The target was muconolactone D-isomerase from an unclassified Rhodanobacter.

Target sequence: MNFLLNIIVRMQDVDASTKCALMKQEHIAAREHIANGQLRHIWRTPAQSGNWSIWDVDSTTELHEIVSGLPLYPWMTVTVHPLAAHPLMPHVKEAGLSGSDT

Starting binder sequence: SINLEEYKLTYKQEQKILKGLEKFVKENPKNFEKARKFLEKKLKKVTKDLKEAKEKGLSKEDIENIDNYFAFVIVLMAKLKMLEKAAS

This is the structural model for those sequences.
Amino acid sequence: MNFLLNIIVRMQDVDASTKCALMKQEHIAAREHIANGQLRHIWRTPAQSGNWSIWDVDSTTELHEIVSGLPLYPWMTVTVHPLAAHPLMPHVKEAGLSGSDT
Amino acid sequence: SINLEEYKLTYKQEQKILKGLEKFVKENPKNFEKARKFLEKKLKKVTKDLKEAKEKGLSKEDIENIDNYFAFVIVLMAKLKMLEKAAS
């Protein structure tokens, strides 16, 4: 199941050295989720502290558990947009012939 | 002395500790104060160890592990505060 997330990060009350350490923890977490295929895409939001991302997970409960467990979650505002398949993105599979159809 | 092995946590280990904290405070509302005191003690210890590790010139890897653990304690304390607010 695919979810589009917008994340806004506000760490105004956090000193610079602590913020640096927290960002390192967050990047480690993100890399783990990229490696396991759950975090499919992530982009910086231009001129803002935050990102847009696409997550592929099995349920809304799993998404909640993952996101609420991210190191920066206590400083995040998260908006979730569930995504369904669109018919303009069809999967074409030729019956009985891989890579060929005459 | 600095217990370097205590500070070597993987992301999976951190997630297990976080879930354990959630379960611990959900079992009994009195456990919030116990968890807070425990984390405050850990924060004091890791802060001291991080300062000492830098002063003694420990390896980059050892200092990074301590720094990551410090950040993880901050995450746990912030998470505990959110959980306590939601329960009140």

All structures and binding outcomes here were estimated by computation, and none has been measured.

With F72H, in the binder's third helix, predicted binding rose, and this variant became the reference. The phenylalanine had only grazed target Q25. With the smaller, more polar histidine in place, the backbone at position 72 formed a hydrogen bond to Q25, while the backbone of binder N68 gave one up. A compact polar ring may have suited the neighboring amide better, although the exchange of bonds did not itself explain the gain.

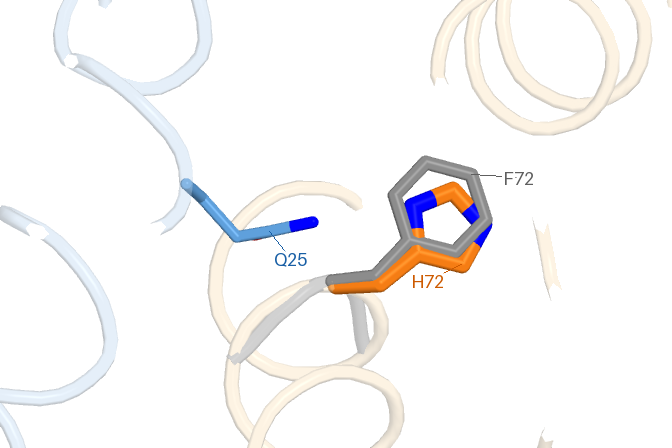
F72H beside target Q25, with the old side chain in gray, the new one in orange and target residues in blue. In every panel, a dashed line is a polar contact in that particular model; the text goes by what most predictions agree on, which may be fewer bonds.

The binder with A71S was expected to bind far less avidly than the reference. The alanine had nestled against target A21, L22 and Q25, and serine no longer touched L22. Binder E14, Q15 and F70 also lost contacts. A hydroxyl was probably a poor fit for this close, partly nonpolar site.

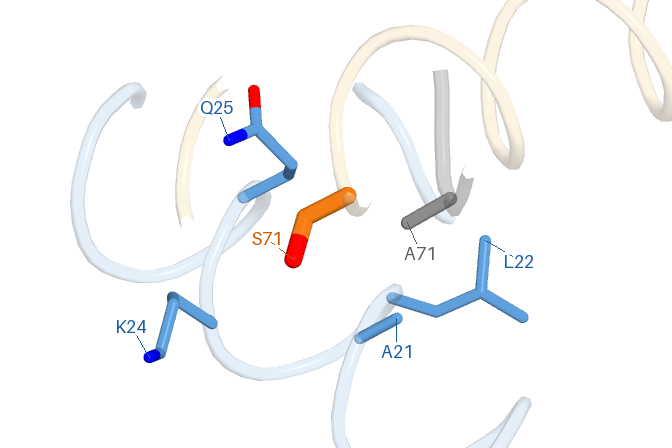
A71S with target A21, L22, K24 and Q25.

Y11L, in the binder's first helix, left the predicted hold on the target much looser. The tyrosine had lain against target A29, E32 and H33 and hydrogen-bonded to H33. Leucine offered neither a flat ring nor a hydroxyl, and the complex could not be modelled reliably.

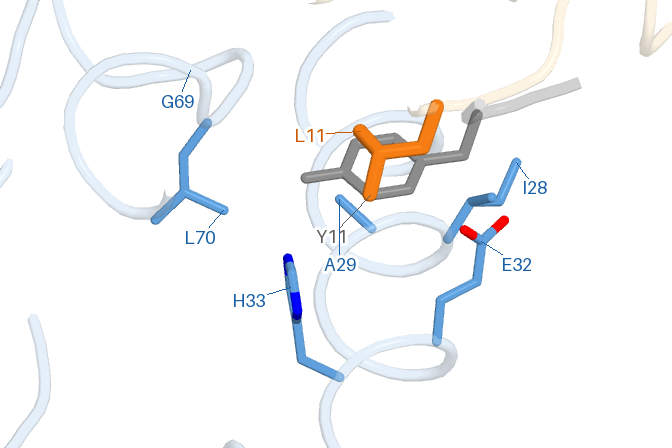
Y11L with target A29, E32, H33 and their neighbors.

Predicted binding dropped sharply with Y11F. The ring still rested on target A29, E32 and H33, but the hydrogen bond to H33 was gone, and target Q25 switched from the backbone of binder H72 to that of N68. Since only the hydroxyl had been removed, the result suggested that aromatic packing alone was insufficient here.

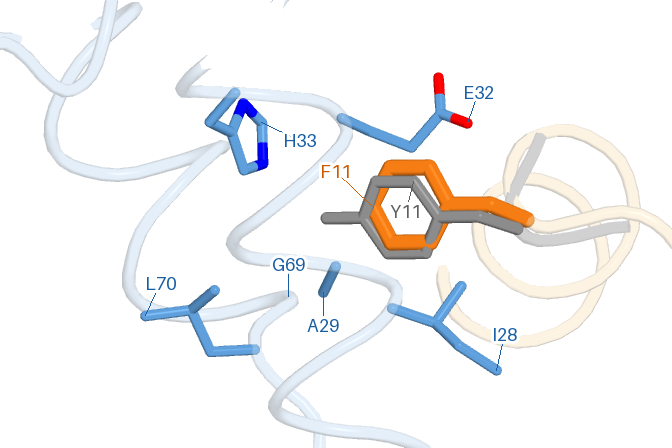
Y11F with target A29, E32, H33 and their neighbors.

The N68W variant was predicted to bind much less avidly than the reference. The binder's asparagine had made only glancing contact with target Q25 and I28, and tryptophan yielded no trustworthy pose. A lightly used position evidently need not offer room for a bulky ring.

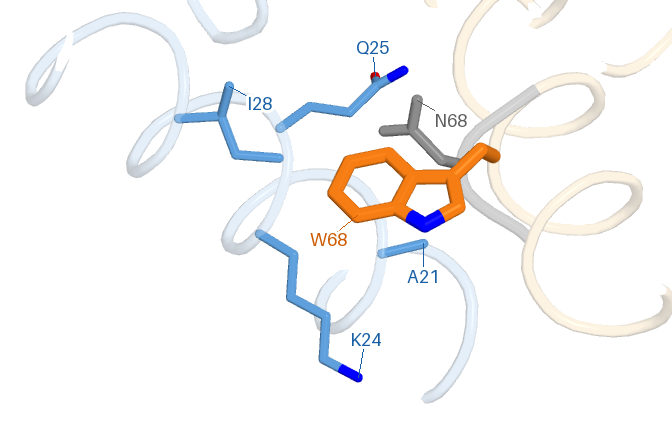
N68W with target A21, K24, Q25 and I28.

A71Q loosened the modelled grip considerably. Glutamine reached target K24 and hydrogen-bonded to Q25, but it gave up the alanine's contact with L22, and binder E14, Q15 and F70 lost the same contacts as with serine. Together, these variants suggested that a small nonpolar side chain let the helix seat more favorably than a polar one, even one making a new bond.

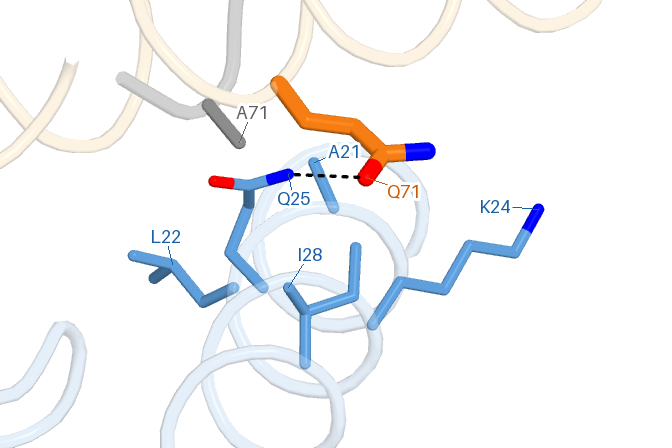
A71Q with target A21, L22, K24, Q25 and I28.

With H72R, computed binding fell steeply. Arginine scarcely met target Q25, and the backbone bond from position 72 disappeared. Binder E14, F70 and A71 lost contacts with target Q25, T18 and L22, respectively. Polarity alone was thus unlikely to explain the advantage of histidine, whose compact shape or lack of a fixed charge may have mattered.

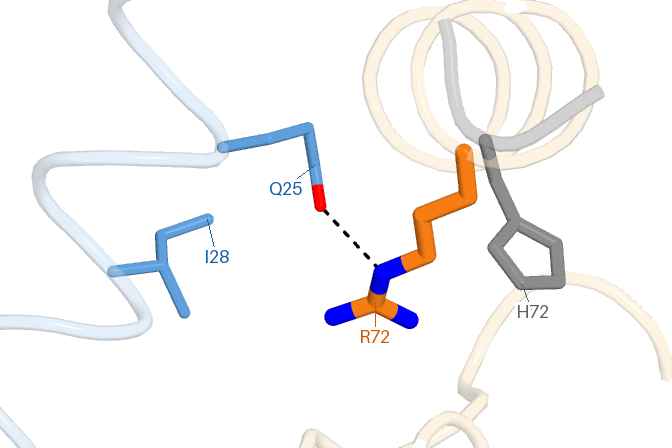
H72R with target Q25 and I28.

The binder carrying A78R was expected to bind far less avidly. Arginine kept the alanine's contacts with target P74 and W75 and added a salt bridge to target D13. Elsewhere, binder Q15 stopped packing on target G69, and H72 lost its bond to Q25. Fitting a long, charged chain against these rings may have shifted the binder at a cost the salt bridge could not repay.

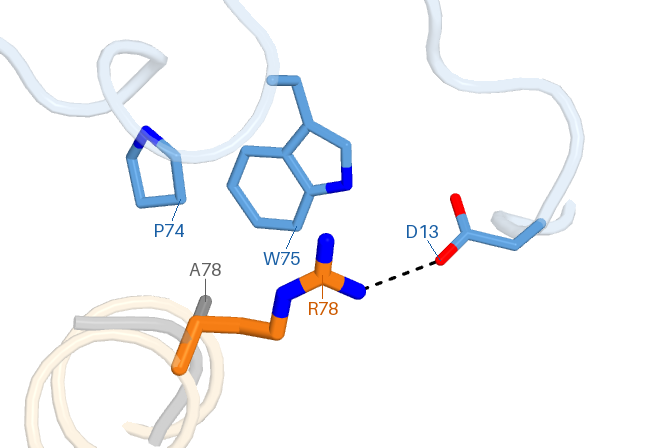
A78R with target D13, P74 and W75.

F70V left the predicted hold much weaker than that of the reference. The binder's phenylalanine had leaned on target T18, whereas the shorter valine made no lasting contact with the target. The bond from binder H72 to target Q25 also lapsed, so the effect appeared to extend beyond one side chain.

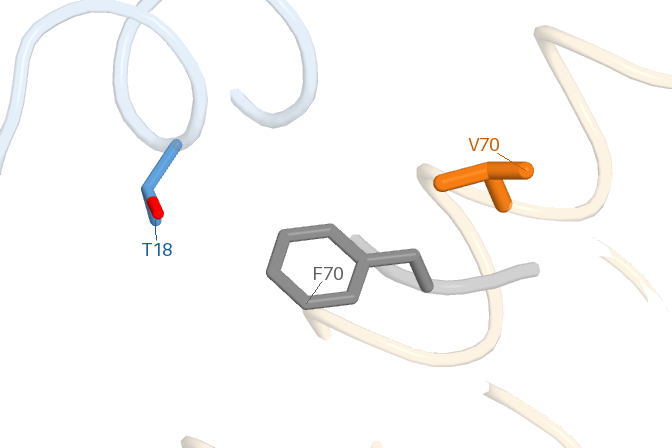
F70V with target T18.

Predicted binding declined greatly with Y11I, and no dependable pose emerged. Like leucine, isoleucine was hydrophobic, but it could reproduce neither the tyrosine's broad face against target A29, E32 and H33 nor its hydrogen bond.

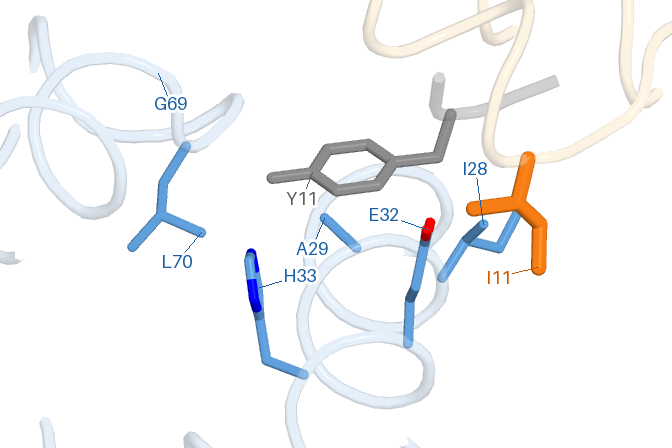
Y11I with target A29, E32, H33 and their neighbors.

The D67E variant was predicted to bind less avidly than the reference. The binder's aspartate had merely brushed target A21, while the longer glutamate formed a salt bridge with target K24. Binder H72, however, lost its bond to Q25. An exposed ion pair competes with water, and this one may have been worth too little to offset the rearrangement.

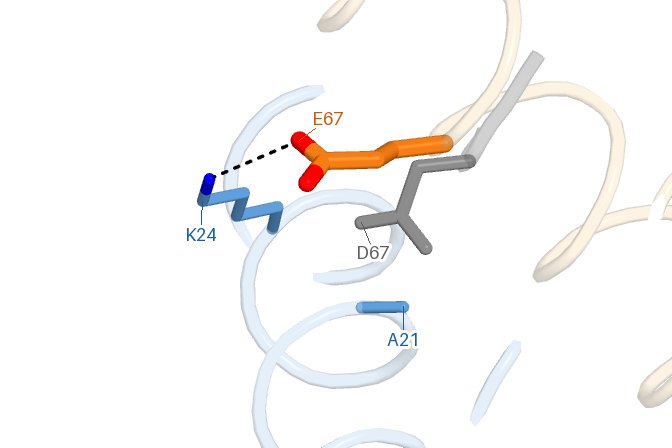
D67E with target A21 and K24.

Y11E made the computed hold far looser, and the binder could not be placed with confidence. The substitution removed the ring that had covered target A29, E32 and H33. It also introduced a negative charge where target E32 might have repelled it.

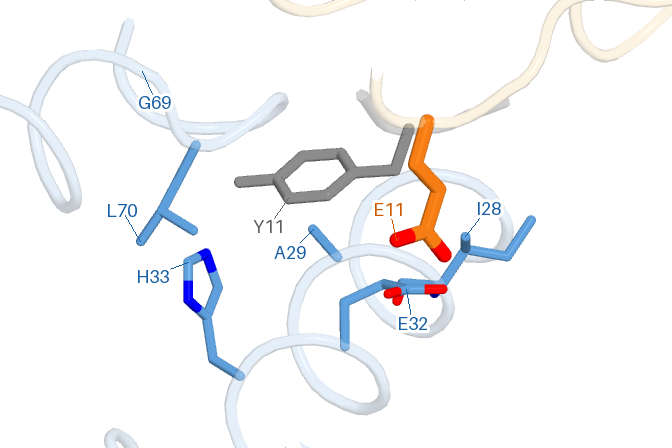
Y11E laid onto the earlier design's pose, with target A29, E32, H33 and their neighbors.

With F70L, predicted binding dropped by a wide margin. Leucine, like valine, failed to keep the contact with target T18, and binder Q15 and H72 lost interactions as well. Position 70 appeared to need the size or shape of the ring, perhaps partly to support the binder's own fold.

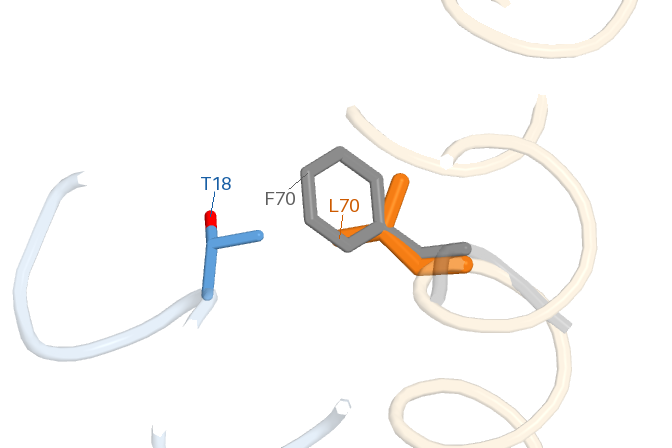
F70L with target T18.

The binder with Y11Q was expected to bind much less avidly, and its pose was too uncertain to interpret. Glutamine could in principle have hydrogen-bonded to target H33, but it had no ring to lay on A29 and E32. The series at this position pointed to a need for both ring and hydroxyl.

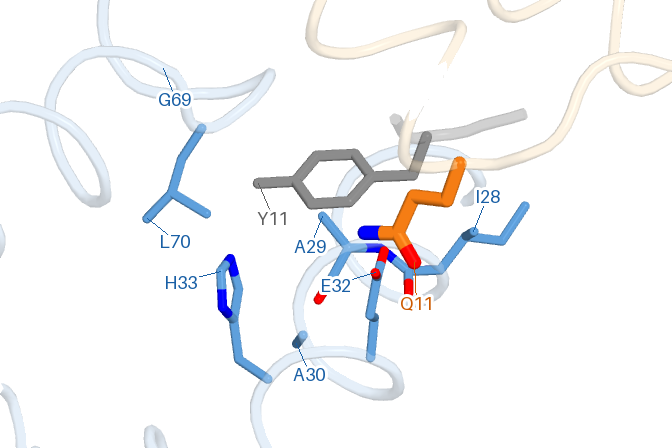
Y11Q with target A29, E32, H33 and their neighbors.

K79Q tightened the predicted hold, and this variant, which retained H72, became the reference. The lysine had hydrogen-bonded to the backbone of target S68 and touched P74. Glutamine bonded instead to the backbone of target P71 and packed on both P74 and W75. Farther along the helix, binder D67 and N68 engaged target K24, and N68 regained its backbone bond to Q25. The shorter, neutral amide probably fitted better beside the proline and tryptophan rings. Binder E14, F70 and A71 lost the same contacts as in H72R, which showed that such losses did not by themselves decide an outcome.

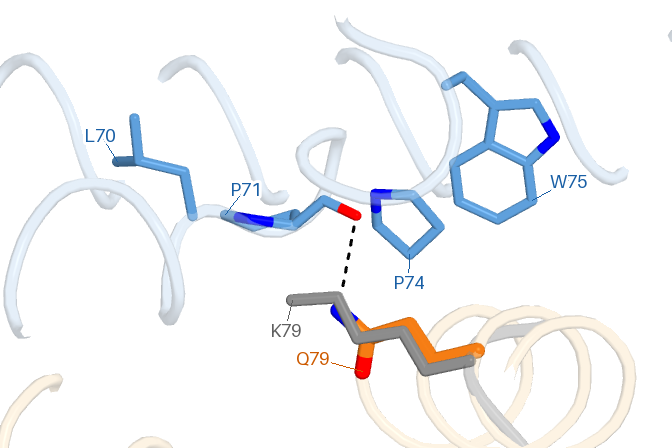
K79Q with target L70, P71, P74 and W75, the old binder laid onto the new pose.

Predicted binding fell with M82V. The binder's methionine had spanned target P74 and W75, whereas valine reached only P74. The short, branched side chain presumably left more of this hydrophobic patch uncovered.

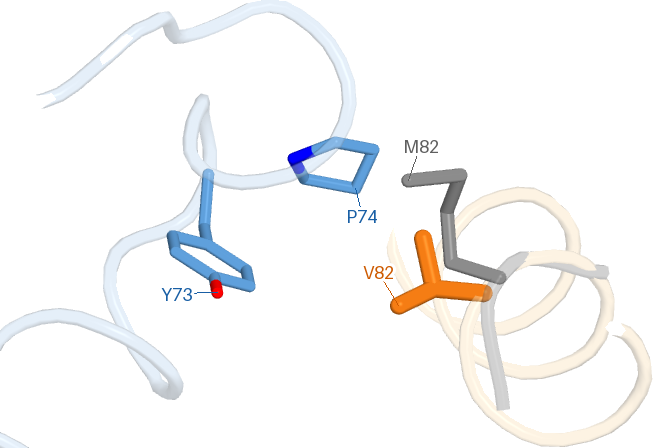
M82V with target Y73 and P74, the old binder laid onto the new pose.

The N65A variant was expected to bind about as avidly as the reference and was not carried forward. Neither side chain at binder position 65 made persistent contact with the target, consistent with the lack of a clear change. Binder A71 lost its packing on target Q25 at no evident cost.

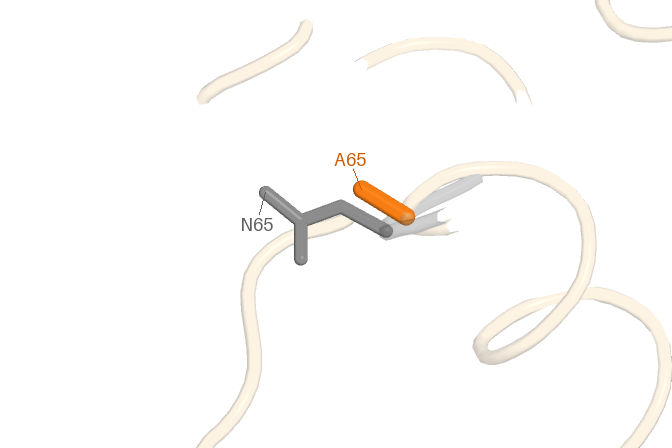
N65A, with no target residue close enough to be drawn.

The best design overall combined F72H and K79Q. It was predicted to bind far better than the starting binder, and its interface was modelled with confidence.

Final binder sequence: SINLEEYKLTYKQEQKILKGLEKFVKENPKNFEKARKFLEKKLKKVTKDLKEAKEKGLSKEDIENIDNYFAHVIVLMAQLKMLEKAAS

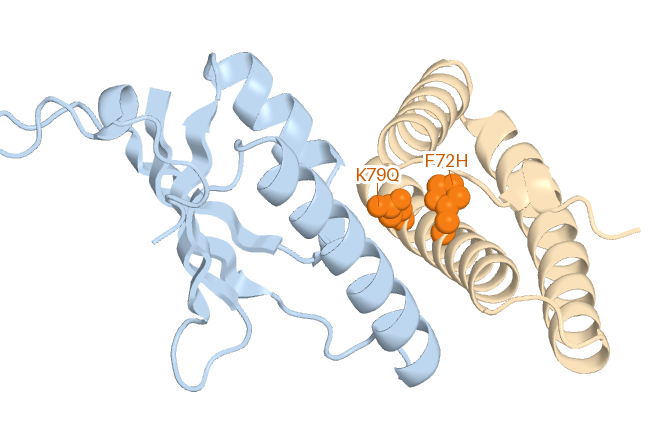
The final complex, with the target in pale blue, the binder in pale orange and the side chains that differ from the start as orange spheres.

The predictions favored a binder that met this target with two helices. On the first, Y11 supplied both a ring against target A29, E32 and H33 and a hydroxyl for H33, while Q15 and L18 rested on target G69. On the third, small nonpolar residues were preferred at the close approaches, with A71 against target A21, K24 and Q25, and A78 against W75. Binder I74 and V75 added hydrophobic packing across target T18, A21, L22 and P71. The target's P74 and W75 patch favored a neutral amide at binder position 79, bonded to the backbone of P71, and the reach of methionine at 82. Binder E64, D67 and N68 provided polar partners for target K24. Histidine was preferred at 72 and phenylalanine at 70, although neither was a principal contact in the final model.

The predictions disfavored every tested replacement of binder Y11, polar residues at 71, tryptophan at 68, arginine at 72 or 78, glutamate at 67, and smaller aliphatic side chains at 70 or 82. An added salt bridge or hydrogen bond was no guarantee of stronger predicted binding, which appeared to depend more on how well each side chain fitted its surroundings.